The target is a KNR4-like cell wall assembly/cell proliferation coordinating protein from Eubacteriales.

Target sequence: MDYKKNKYFKDLDFGNHLSITIEDLKKVEDAVGISFPQQYKEFMLFSNGAVGEVGDSYLTIWELEDVEEFYEDCCKDNLDNIVLFASDGAKMGYGFDKNKNEYIVSVPLDSLEIDYVGFCANTFHEFIEYLYNFNWDEE

Starting nanobody, numbered sequentially along the chain: QVQLVESGGGLVQVGGSLRLSCVVSGSSFRLGKVGWYRQAPGKRREMVADIIGKSRINYAGSVKGRFTISRDNAKKTSYLQMNNVKPEDTGVYYCRLDKPLEYWGQGTQVTVSS

A model of the two together, with the target as the first chain:
């Protein structure tokens, strides 16, 4: 996919281009205990993280090393089935559910509790479209 | 290791101006959220301003119109331009980086005198 021309991705400010490898991804997968979705891995191989607007939503996709560090520091003991990889730049985090390989969920960053986990999308690309189409007037 | 170093604090007269700087080392900077916080004696640490990405900026109501936050990603530096300072602006000013773990500087003292 050409992310720089795709309407859902084009307004993101991309991270370091081609700065991580398949081996880097496998090491983090092993460390956090997940198999990352292929669509997410393709994006991260193109760009290690990103920040910007997706429609009216704001999205920060974390650098790969930050995904591992955040899981180890904040989630491993309390929310071990969720691997966070992104946030809205404020108080909402986004993650993969280990029990549902491509499933993306939301969780408030100030609590990190399973009772507040919400469904976002079935795939990484659907997640970006979900954010693009999100109606903030009803939140 | 990630380090944040504030500078530019000191004594400033009421109505004057001061520019604070925060240099980040040991981390990438551009994708992070950078903020300035302050703590006056006997008060809680409060947000002054923050910036994420190129243009998402927030200010505390008490400083809006007087202070300006900016960032220079090439220098891994954040700035807080303080204009028309007031006695209530006195305190220790801290730089914060969220990536997404929180990192804090050691702070720089600002004292507003008449």
């Amino acid at each position: 996919m050409d992310y720089k021309k795709n309407k859902y991705f084009k307004d993101l400010d991309f991270g370091n281009h081609l700065s991580i490898t398949i081996e880097d991804l496998k090491k983090v997968e092993d460390a956090v205990g997940i198999s990352f979705p292929q669509q997410y891995k393709e994006f991260m191989l193109f760009s290690n993280g990103a920040v910007g607007e997706v429609g009216d939503s704001y999205l920060t996709i974390w650098e790969l090393e930050d995904v591992e560090e955040f899981y180890e520091d904040c989630c491993k003991d309390n929310l071990d089935n969720i691997v966070l990889f992104a946030s809205d730049g404020a108080k909402m985090g986004y993650g993969f559910d280990k029990n549902k390989n491509e499933y993306i969920v939301s969780v408030p960053l100030d609590s990190l509790e399973i009772d507040y986990v919400g469904f976002c999308a079935n795939t990484f690309h659907e997640f970006i479209e979900y954010l693009y189409n999100f109606n903030w007037d009803e939140e | 290791q990630v380090q944040l170093v504030e500078s530019g604090g000191g004594l400033v007269q009421v109505g004057g101006s001061l520019r604070l700087s925060c240099v980040v080392s040991g981390s990438s900077f551009r994708l992070g959220k950078v903020g300035w916080y302050r703590q006056a004696p006997g008060k809680r640490r409060e947000m002054v301003a923050d910036i994420i990405g190129k243009s998402r900026i927030n200010y505390a109501g008490s400083v809006k119109g007087r202070f300006t936050i900016s960032r220079d990603n090439a220098k891994k530096t954040s700035y807080l331009q303080m204009n028309n300072v007031k006695p209530e602006d006195t305190g220790v000013y801290y730089c914060r980086l969220d990536k997404p773990l929180e990192y804090w500087g050691q702070g720089t003292q600002v004292t507003v005198s008449s």

All structures and binding effects described here are computed, and only experiments could confirm them.

## Mutant 1: R30W, S55N

In the nanobody's CDR1, R30 forms a salt bridge with target D13 and a hydrogen bond to the F14 backbone. S55, in CDR2, has no steady contact. With R30W and S55N, predicted binding comes out about equal to that of the starting design, which remains the baseline.

W30 lies against target D13, F14, G15, G49, A50 and V51 and hydrogen-bonds to E63, while N55 stays unengaged. Broader packing may offset the lost salt bridge.

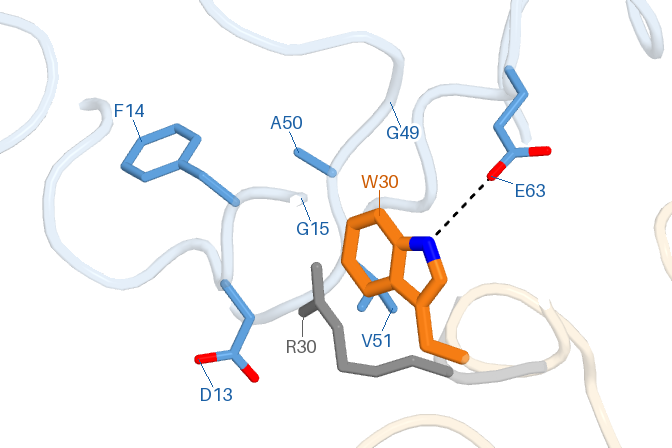
R30W near target D13, F14 and V51, with the old side chain gray, the new one orange and target residues blue. Each close-up shows one of several predicted models, with close polar atoms joined by dashes; the text counts only contacts that most of the models share.

## Mutant 2: I52L, R56M

In CDR2, I52 rests on the target's strand residues V51 and Y58, and R56 also leans on Y58. Modelled binding under I52L and R56M is improved, and this mutant becomes the baseline.

L52 additionally reaches target T60 and G89, and its backbone hydrogen-bonds to Y58. M56 touches Y58 and G89, while the nanobody's S55 gains a hydrogen bond to target E53. These flexible nonpolar side chains probably fit closely around the tyrosine, though their contributions cannot be separated.

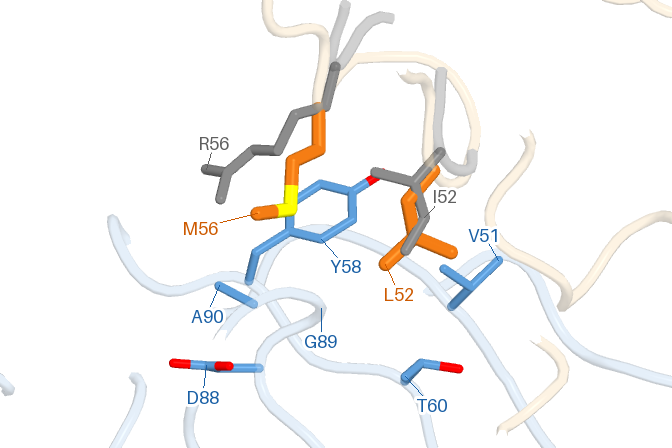
I52L and R56M beside target V51, Y58, T60 and G89.

## Mutant 3: K54R, S55N

The nanobody's K54 only grazes target D13 and Y58, and S55 hydrogen-bonds to E53. The K54R/S55N form is predicted to perform on a par with the baseline and is not kept.

R54 forms salt bridges with target D13 and E53, and N55 bonds to both E53 and Y58. The added polar contacts may barely repay the cost of shedding water.

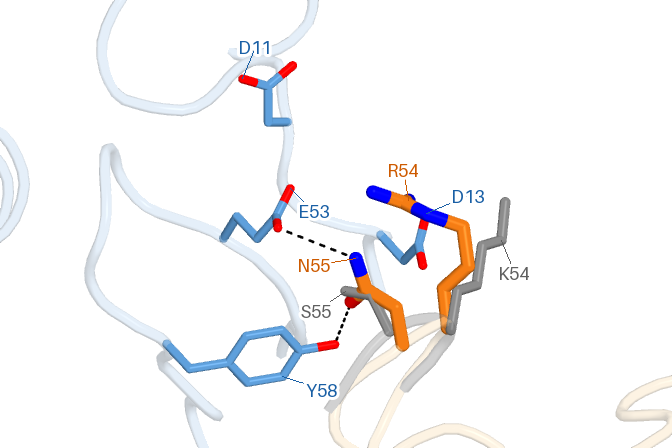
K54R and S55N near target D13, E53 and Y58.

## Mutant 4: L31W, L52S

L31 in CDR1 sits against target G49, A50, V51 and E63, while L52 covers V51, Y58, T60 and G89. Placed in the baseline, L31W and L52S shift predicted binding very unfavorably, and both are dropped.

The model finds no reliable bound arrangement. Tryptophan may crowd the space at 31, and serine would give up most of the nonpolar surface at 52.

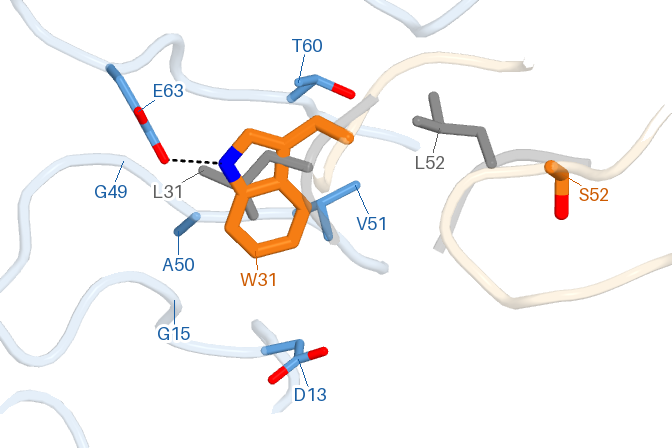
L31W and L52S with target G49, A50, V51 and T60.

## Mutant 5: S55N, L101R

S55 bonds to target E53, and L101 in CDR3 lies on the target's helical E69, F70 and D73. Per the model, binding after S55N and L101R moves neither up nor down, so the baseline stands.

N55 again adds a bond to target Y58. R101 leaves F70 but pairs with E69 and D73, plausibly an even trade of nonpolar contact for charge attraction.

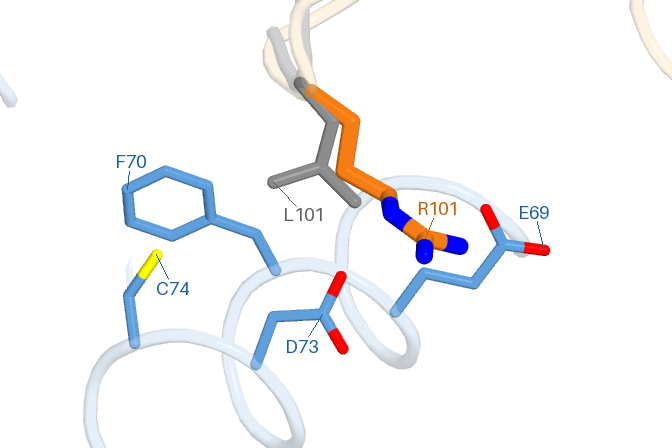
L101R beside target E69, F70 and D73.

## Mutant 6: G53N, Y103F

G53 in CDR2 brushes target V51 and Y58, and Y103 in CDR3 brushes E69. With G53N and Y103F, computed binding comes out far weaker than for the baseline, and neither is retained.

The complex cannot be modelled with confidence, and such faint original contacts explain little. Glycine may permit a backbone shape or close approach that asparagine disturbs.

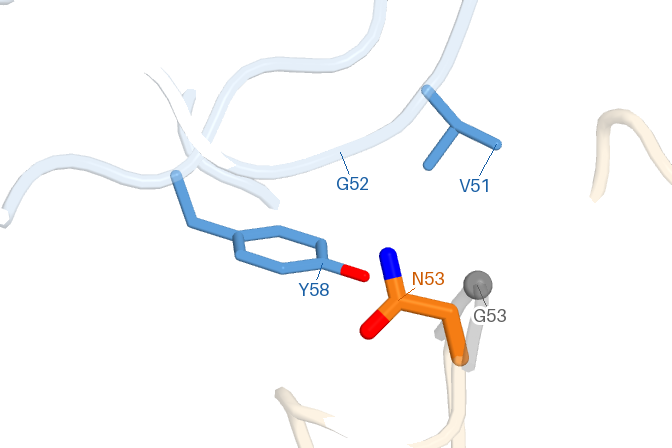
G53N, overlaid on the baseline's pose, near target V51, G52 and Y58.

## Mutant 7: S28R, L31F, K33Q, P100L

In CDR1, S28 hydrogen-bonds to target E63, L31 contacts G49 to V51 and E63, and K33 bonds to the G89 backbone. P100 in CDR3 rests on target W62, D66 and F70. Predicted binding under S28R, L31F, K33Q and P100L is severely impaired, leaving the baseline unchanged.

No dependable pose emerges. An aromatic ring at 31 again accompanies a large loss, but removing proline's rigidity or altering either hydrogen bond could matter as much.

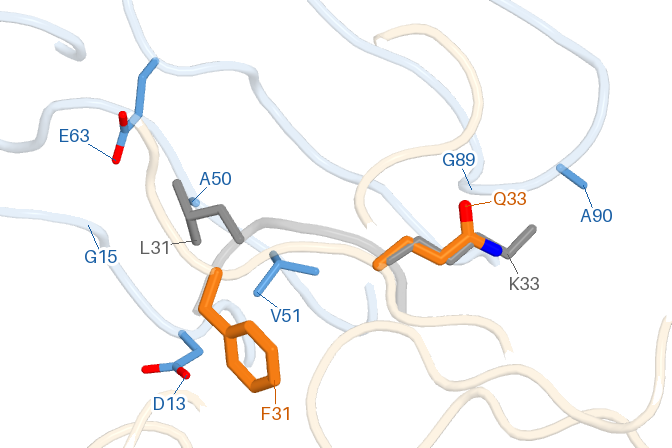
L31F and K33Q, superimposed on the baseline's pose, near target A50, V51, E63 and G89.

## Mutant 8: R30E, L31D, L101I, Y103W

R30 pairs with target D13 and L31 sits near E63, while L101 covers E69, F70 and D73 and Y103 skims E69. The R30E/L31D/L101I/Y103W form is expected to perform far worse than the baseline and is discarded.

Its placement is uncertain. New carboxylates facing target D13 and E63 suggest repulsion, although the CDR3 mutations may contribute.

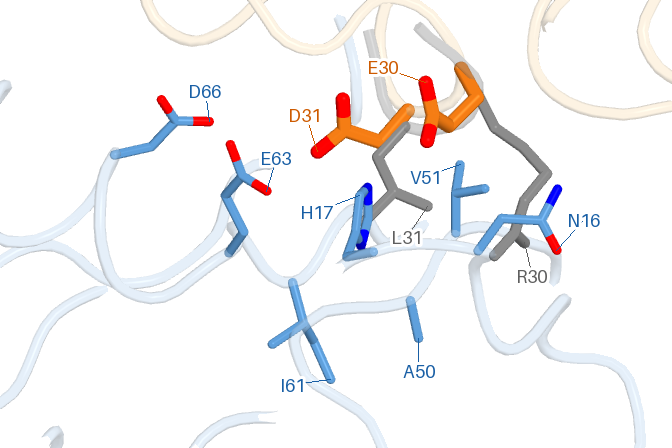
R30E and L31D near target H17, V51, E63 and D66.

## Mutant 9: R30W, L101R

R30 holds target D13 and the F14 backbone, and L101 lies along E69, F70 and D73. Introduced together, R30W and L101R shift predicted binding favorably, giving a new baseline.

W30 spreads over target D13 to G15 and G49 to V51, where glycines and alanine plausibly let a flat ring come close. R101 forms salt bridges with E69 and D73. Each mutation was neutral earlier alongside S55N, so small benefits may be adding up, perhaps with R101 restoring the positive charge lost at 30.

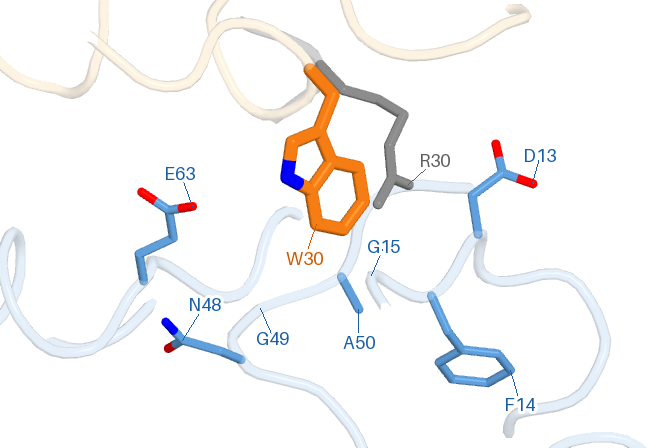
R30W against target D13, F14, G15, G49 and A50.

## Mutant 10: W30S, K33R

W30 covers the target patch around F14 and V51, and K33 bonds to the G89 backbone. Per the model, binding after W30S and K33R moves sharply downward, and the baseline is retained.

R33 preserves the hydrogen bond, but S30 makes only glancing contact with target H17 and V51. Losing the large ring is the likelier cause.

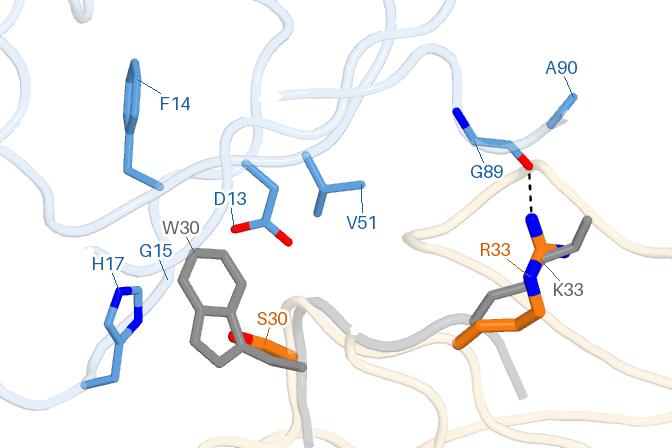
W30S and K33R with target F14, H17, V51 and G89.

## Mutant 11: L31I, L52V, S55A, P100D

L31 and L52 both touch target V51, S55 bonds to E53, and P100 sits on W62, D66 and F70. With L31I, L52V, S55A and P100D, predicted binding comes out much weaker than for the baseline, and none is kept.

There is no trustworthy pose. D100 would put negative charge beside target D66, while V52 shortens a packing side chain and A55 removes a hydroxyl. Any of these could hurt.

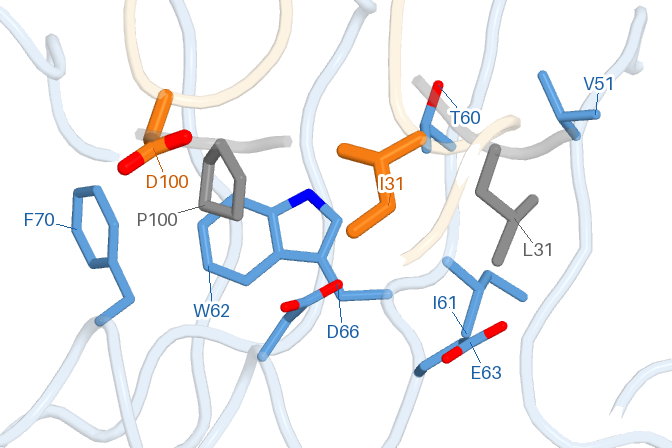
L31I and P100D near target V51, W62, D66 and F70.

## Mutant 12: S28Y, S55P

The nanobody's S28 and S55 hydrogen-bond to target E63 and E53, respectively. Computed binding under S28Y and S55P is greatly impaired, so the baseline stays.

The binding geometry is left unresolved. Tyrosine may be too long to replace serine's bond, and proline both lacks a donor and could distort CDR2.

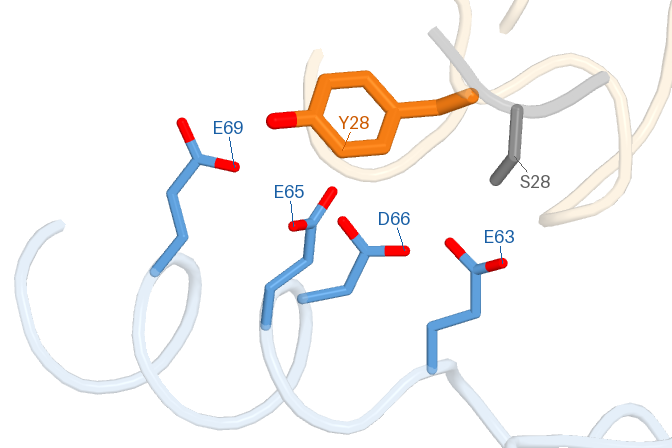
S28Y, laid over the baseline's pose, near target E63, E65 and D66.

## Mutant 13: W30S, K33T, S55F, R101N

W30 lies on the target's F14 patch, K33 and S55 bond to G89 and E53, and R101 pairs with E69 and D73. The W30S/K33T/S55F/R101N form performs far worse than the baseline in the prediction and is set aside.

It cannot be placed reliably. Ring packing, hydrogen bonds and charge pairing are probably all compromised together.

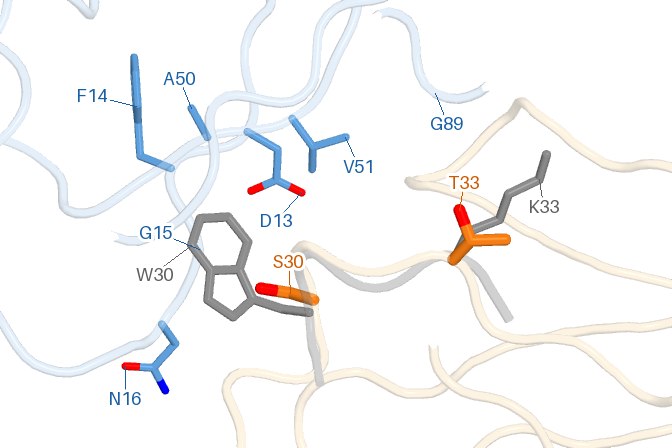
W30S and K33T near target F14, G15, V51 and G89.

## Mutant 14: W30Y, L52I, M56R, R101L

W30 spans target D13 to G15 and G49 to V51, L52 and M56 share Y58, and R101 engages E69 and D73. In the baseline, W30Y and the reversions L52I, M56R and R101L shift modelled binding strongly for the worse, and none carries forward.

Y30 touches target F14, G15, H17 and V51 but misses G49 and A50. I52 loses V51 and T60, and L101 trades salt bridges for packing. R56 pairs with target E53 as S55 lets go of it, and the nanobody's G53 gains a backbone bond to Y58. These new bonds apparently cannot compensate for the losses.

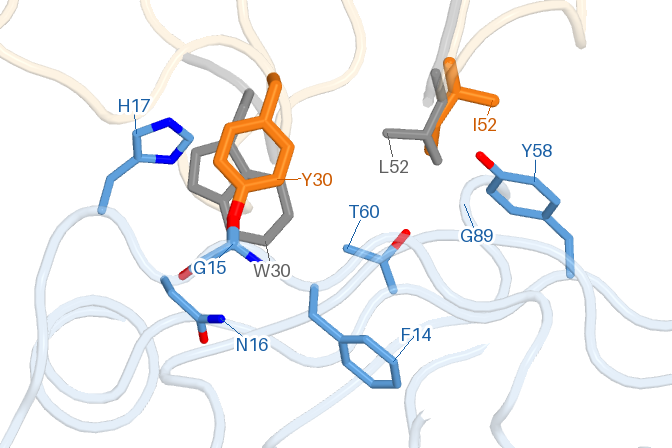
W30Y and L52I with target F14, H17, Y58 and G89.

## Mutant 15: L31I, K54R, S55N, D98E

L31 contacts target G49, A50, V51 and E63, K54 now pairs with D13, and S55 bonds to E53. D98 in CDR3 has no steady partner. Per the model, binding after L31I, K54R, S55N and D98E moves upward, making this the baseline.

I31 keeps its neighbors except V51. R54 retains the D13 salt bridge and adds a backbone bond to target Y58, which N55 also reaches, while E98 remains unengaged. The polar network may help, but K54R with S55N was neutral in an earlier background, so the source of the gain is unclear. Isoleucine at 31 is evidently tolerated, which points to the other mutations in mutant 11.

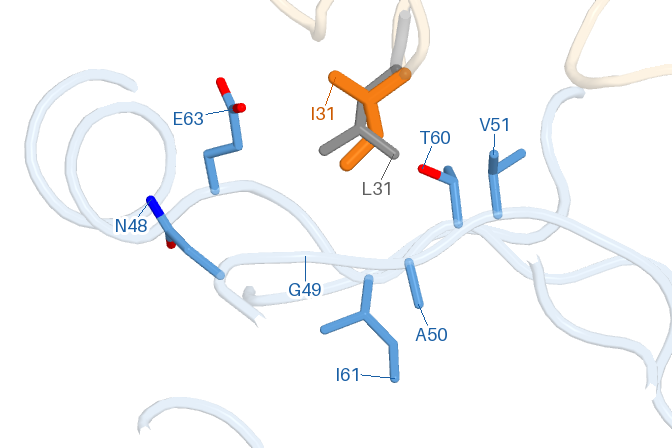
L31I beside target G49, A50, V51 and E63.

## Mutant 16: S28Y, L52N, P100I, Y103L

S28 bonds to target E63, L52 rests on V51 and Y58, P100 meets W62, D66 and F70, and Y103 just reaches E69. With S28Y, L52N, P100I and Y103L, predicted binding comes out far weaker, and the baseline holds.

No convincing complex is found. Asparagine probably suits the nonpolar site at 52 poorly, and isoleucine lacks proline's backbone constraint, but neither effect is isolated.

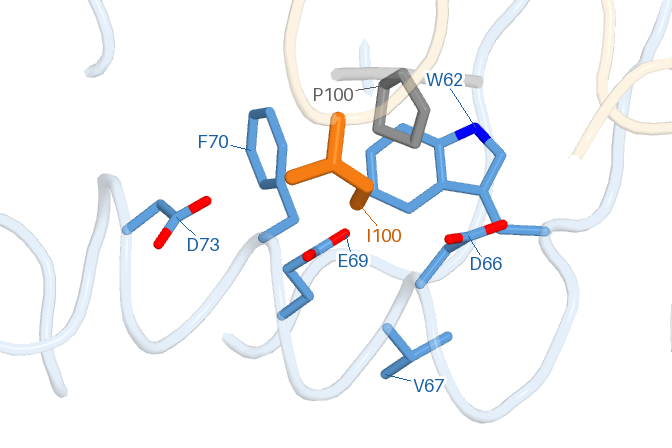
P100I, placed on the baseline's pose, near target W62, D66 and F70.

## Mutant 17: W30S, R54K, N55T, R101L

W30 covers target F14, G15 and G49 to V51. R54 pairs with D13, N55 bonds to E53 and Y58, and R101 pairs with E69 and D73. Modelled binding under W30S, R54K, N55T and R101L is heavily impaired, and these mutations are dropped.

K54 keeps the salt bridge without the backbone bond, T55 keeps its hydrogen bonds, and the nanobody's K99 gains packing against target D66. However, S30 scarcely reaches V51 and L101 forfeits the charge pairing, which likely explains much of the decline.

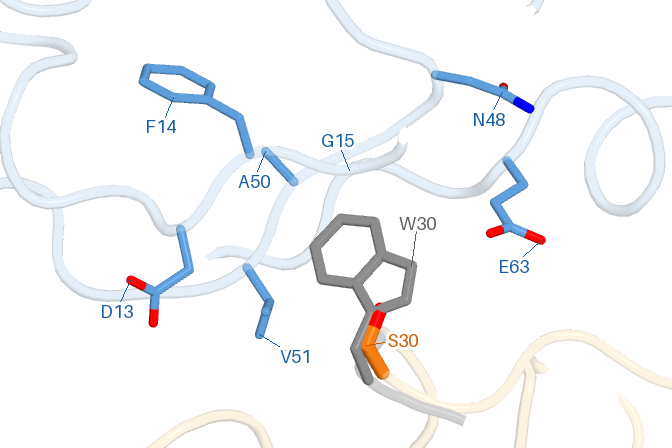
W30S near target F14, G15, A50 and V51.

## What the predictions favor

The best design overall is mutant 15, carrying R30W, L31I, I52L, K54R, S55N, R56M, D98E and L101R. It has a confidently modelled interface and is predicted to bind far better than the starting nanobody.

Final sequence: QVQLVESGGGLVQVGGSLRLSCVVSGSSFWIGKVGWYRQAPGKRREMVADILGRNMINYAGSVKGRFTISRDNAKKTSYLQMNNVKPEDTGVYYCRLEKPREYWGQGTQVTVSS

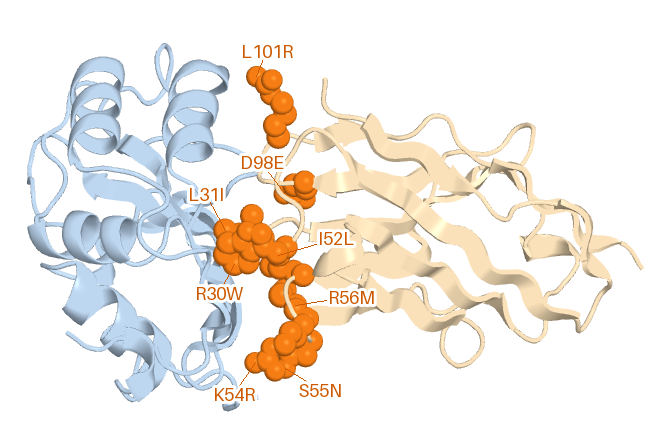
The final complex, with the target pale blue, the nanobody pale orange and mutated side chains as orange spheres.

The predictions favor nonpolar packing combined with polar groups that meet the target's acids. In CDR1, that means tryptophan at 30 over target F14, G15 and G49 to V51, with leucine or isoleucine at 31. In CDR2, L52 and M56 suit target Y58, while R54 and N55 meet D13 and E53. In CDR3, P100 rests on target W62 and F70, flanked by K99 pairing with E63 and D66 and R101 with E69 and D73. The nanobody's S28 and K33 supply hydrogen bonds to target E63 and the G89 backbone.

The predictions disfavor serine at 30, bulky residues at 28 or 31, small or polar ones at 52, acids facing the target's carboxylates, and replacing G53 or P100. Since every mutant combines mutations, these cautions describe patterns and remain untested one residue at a time.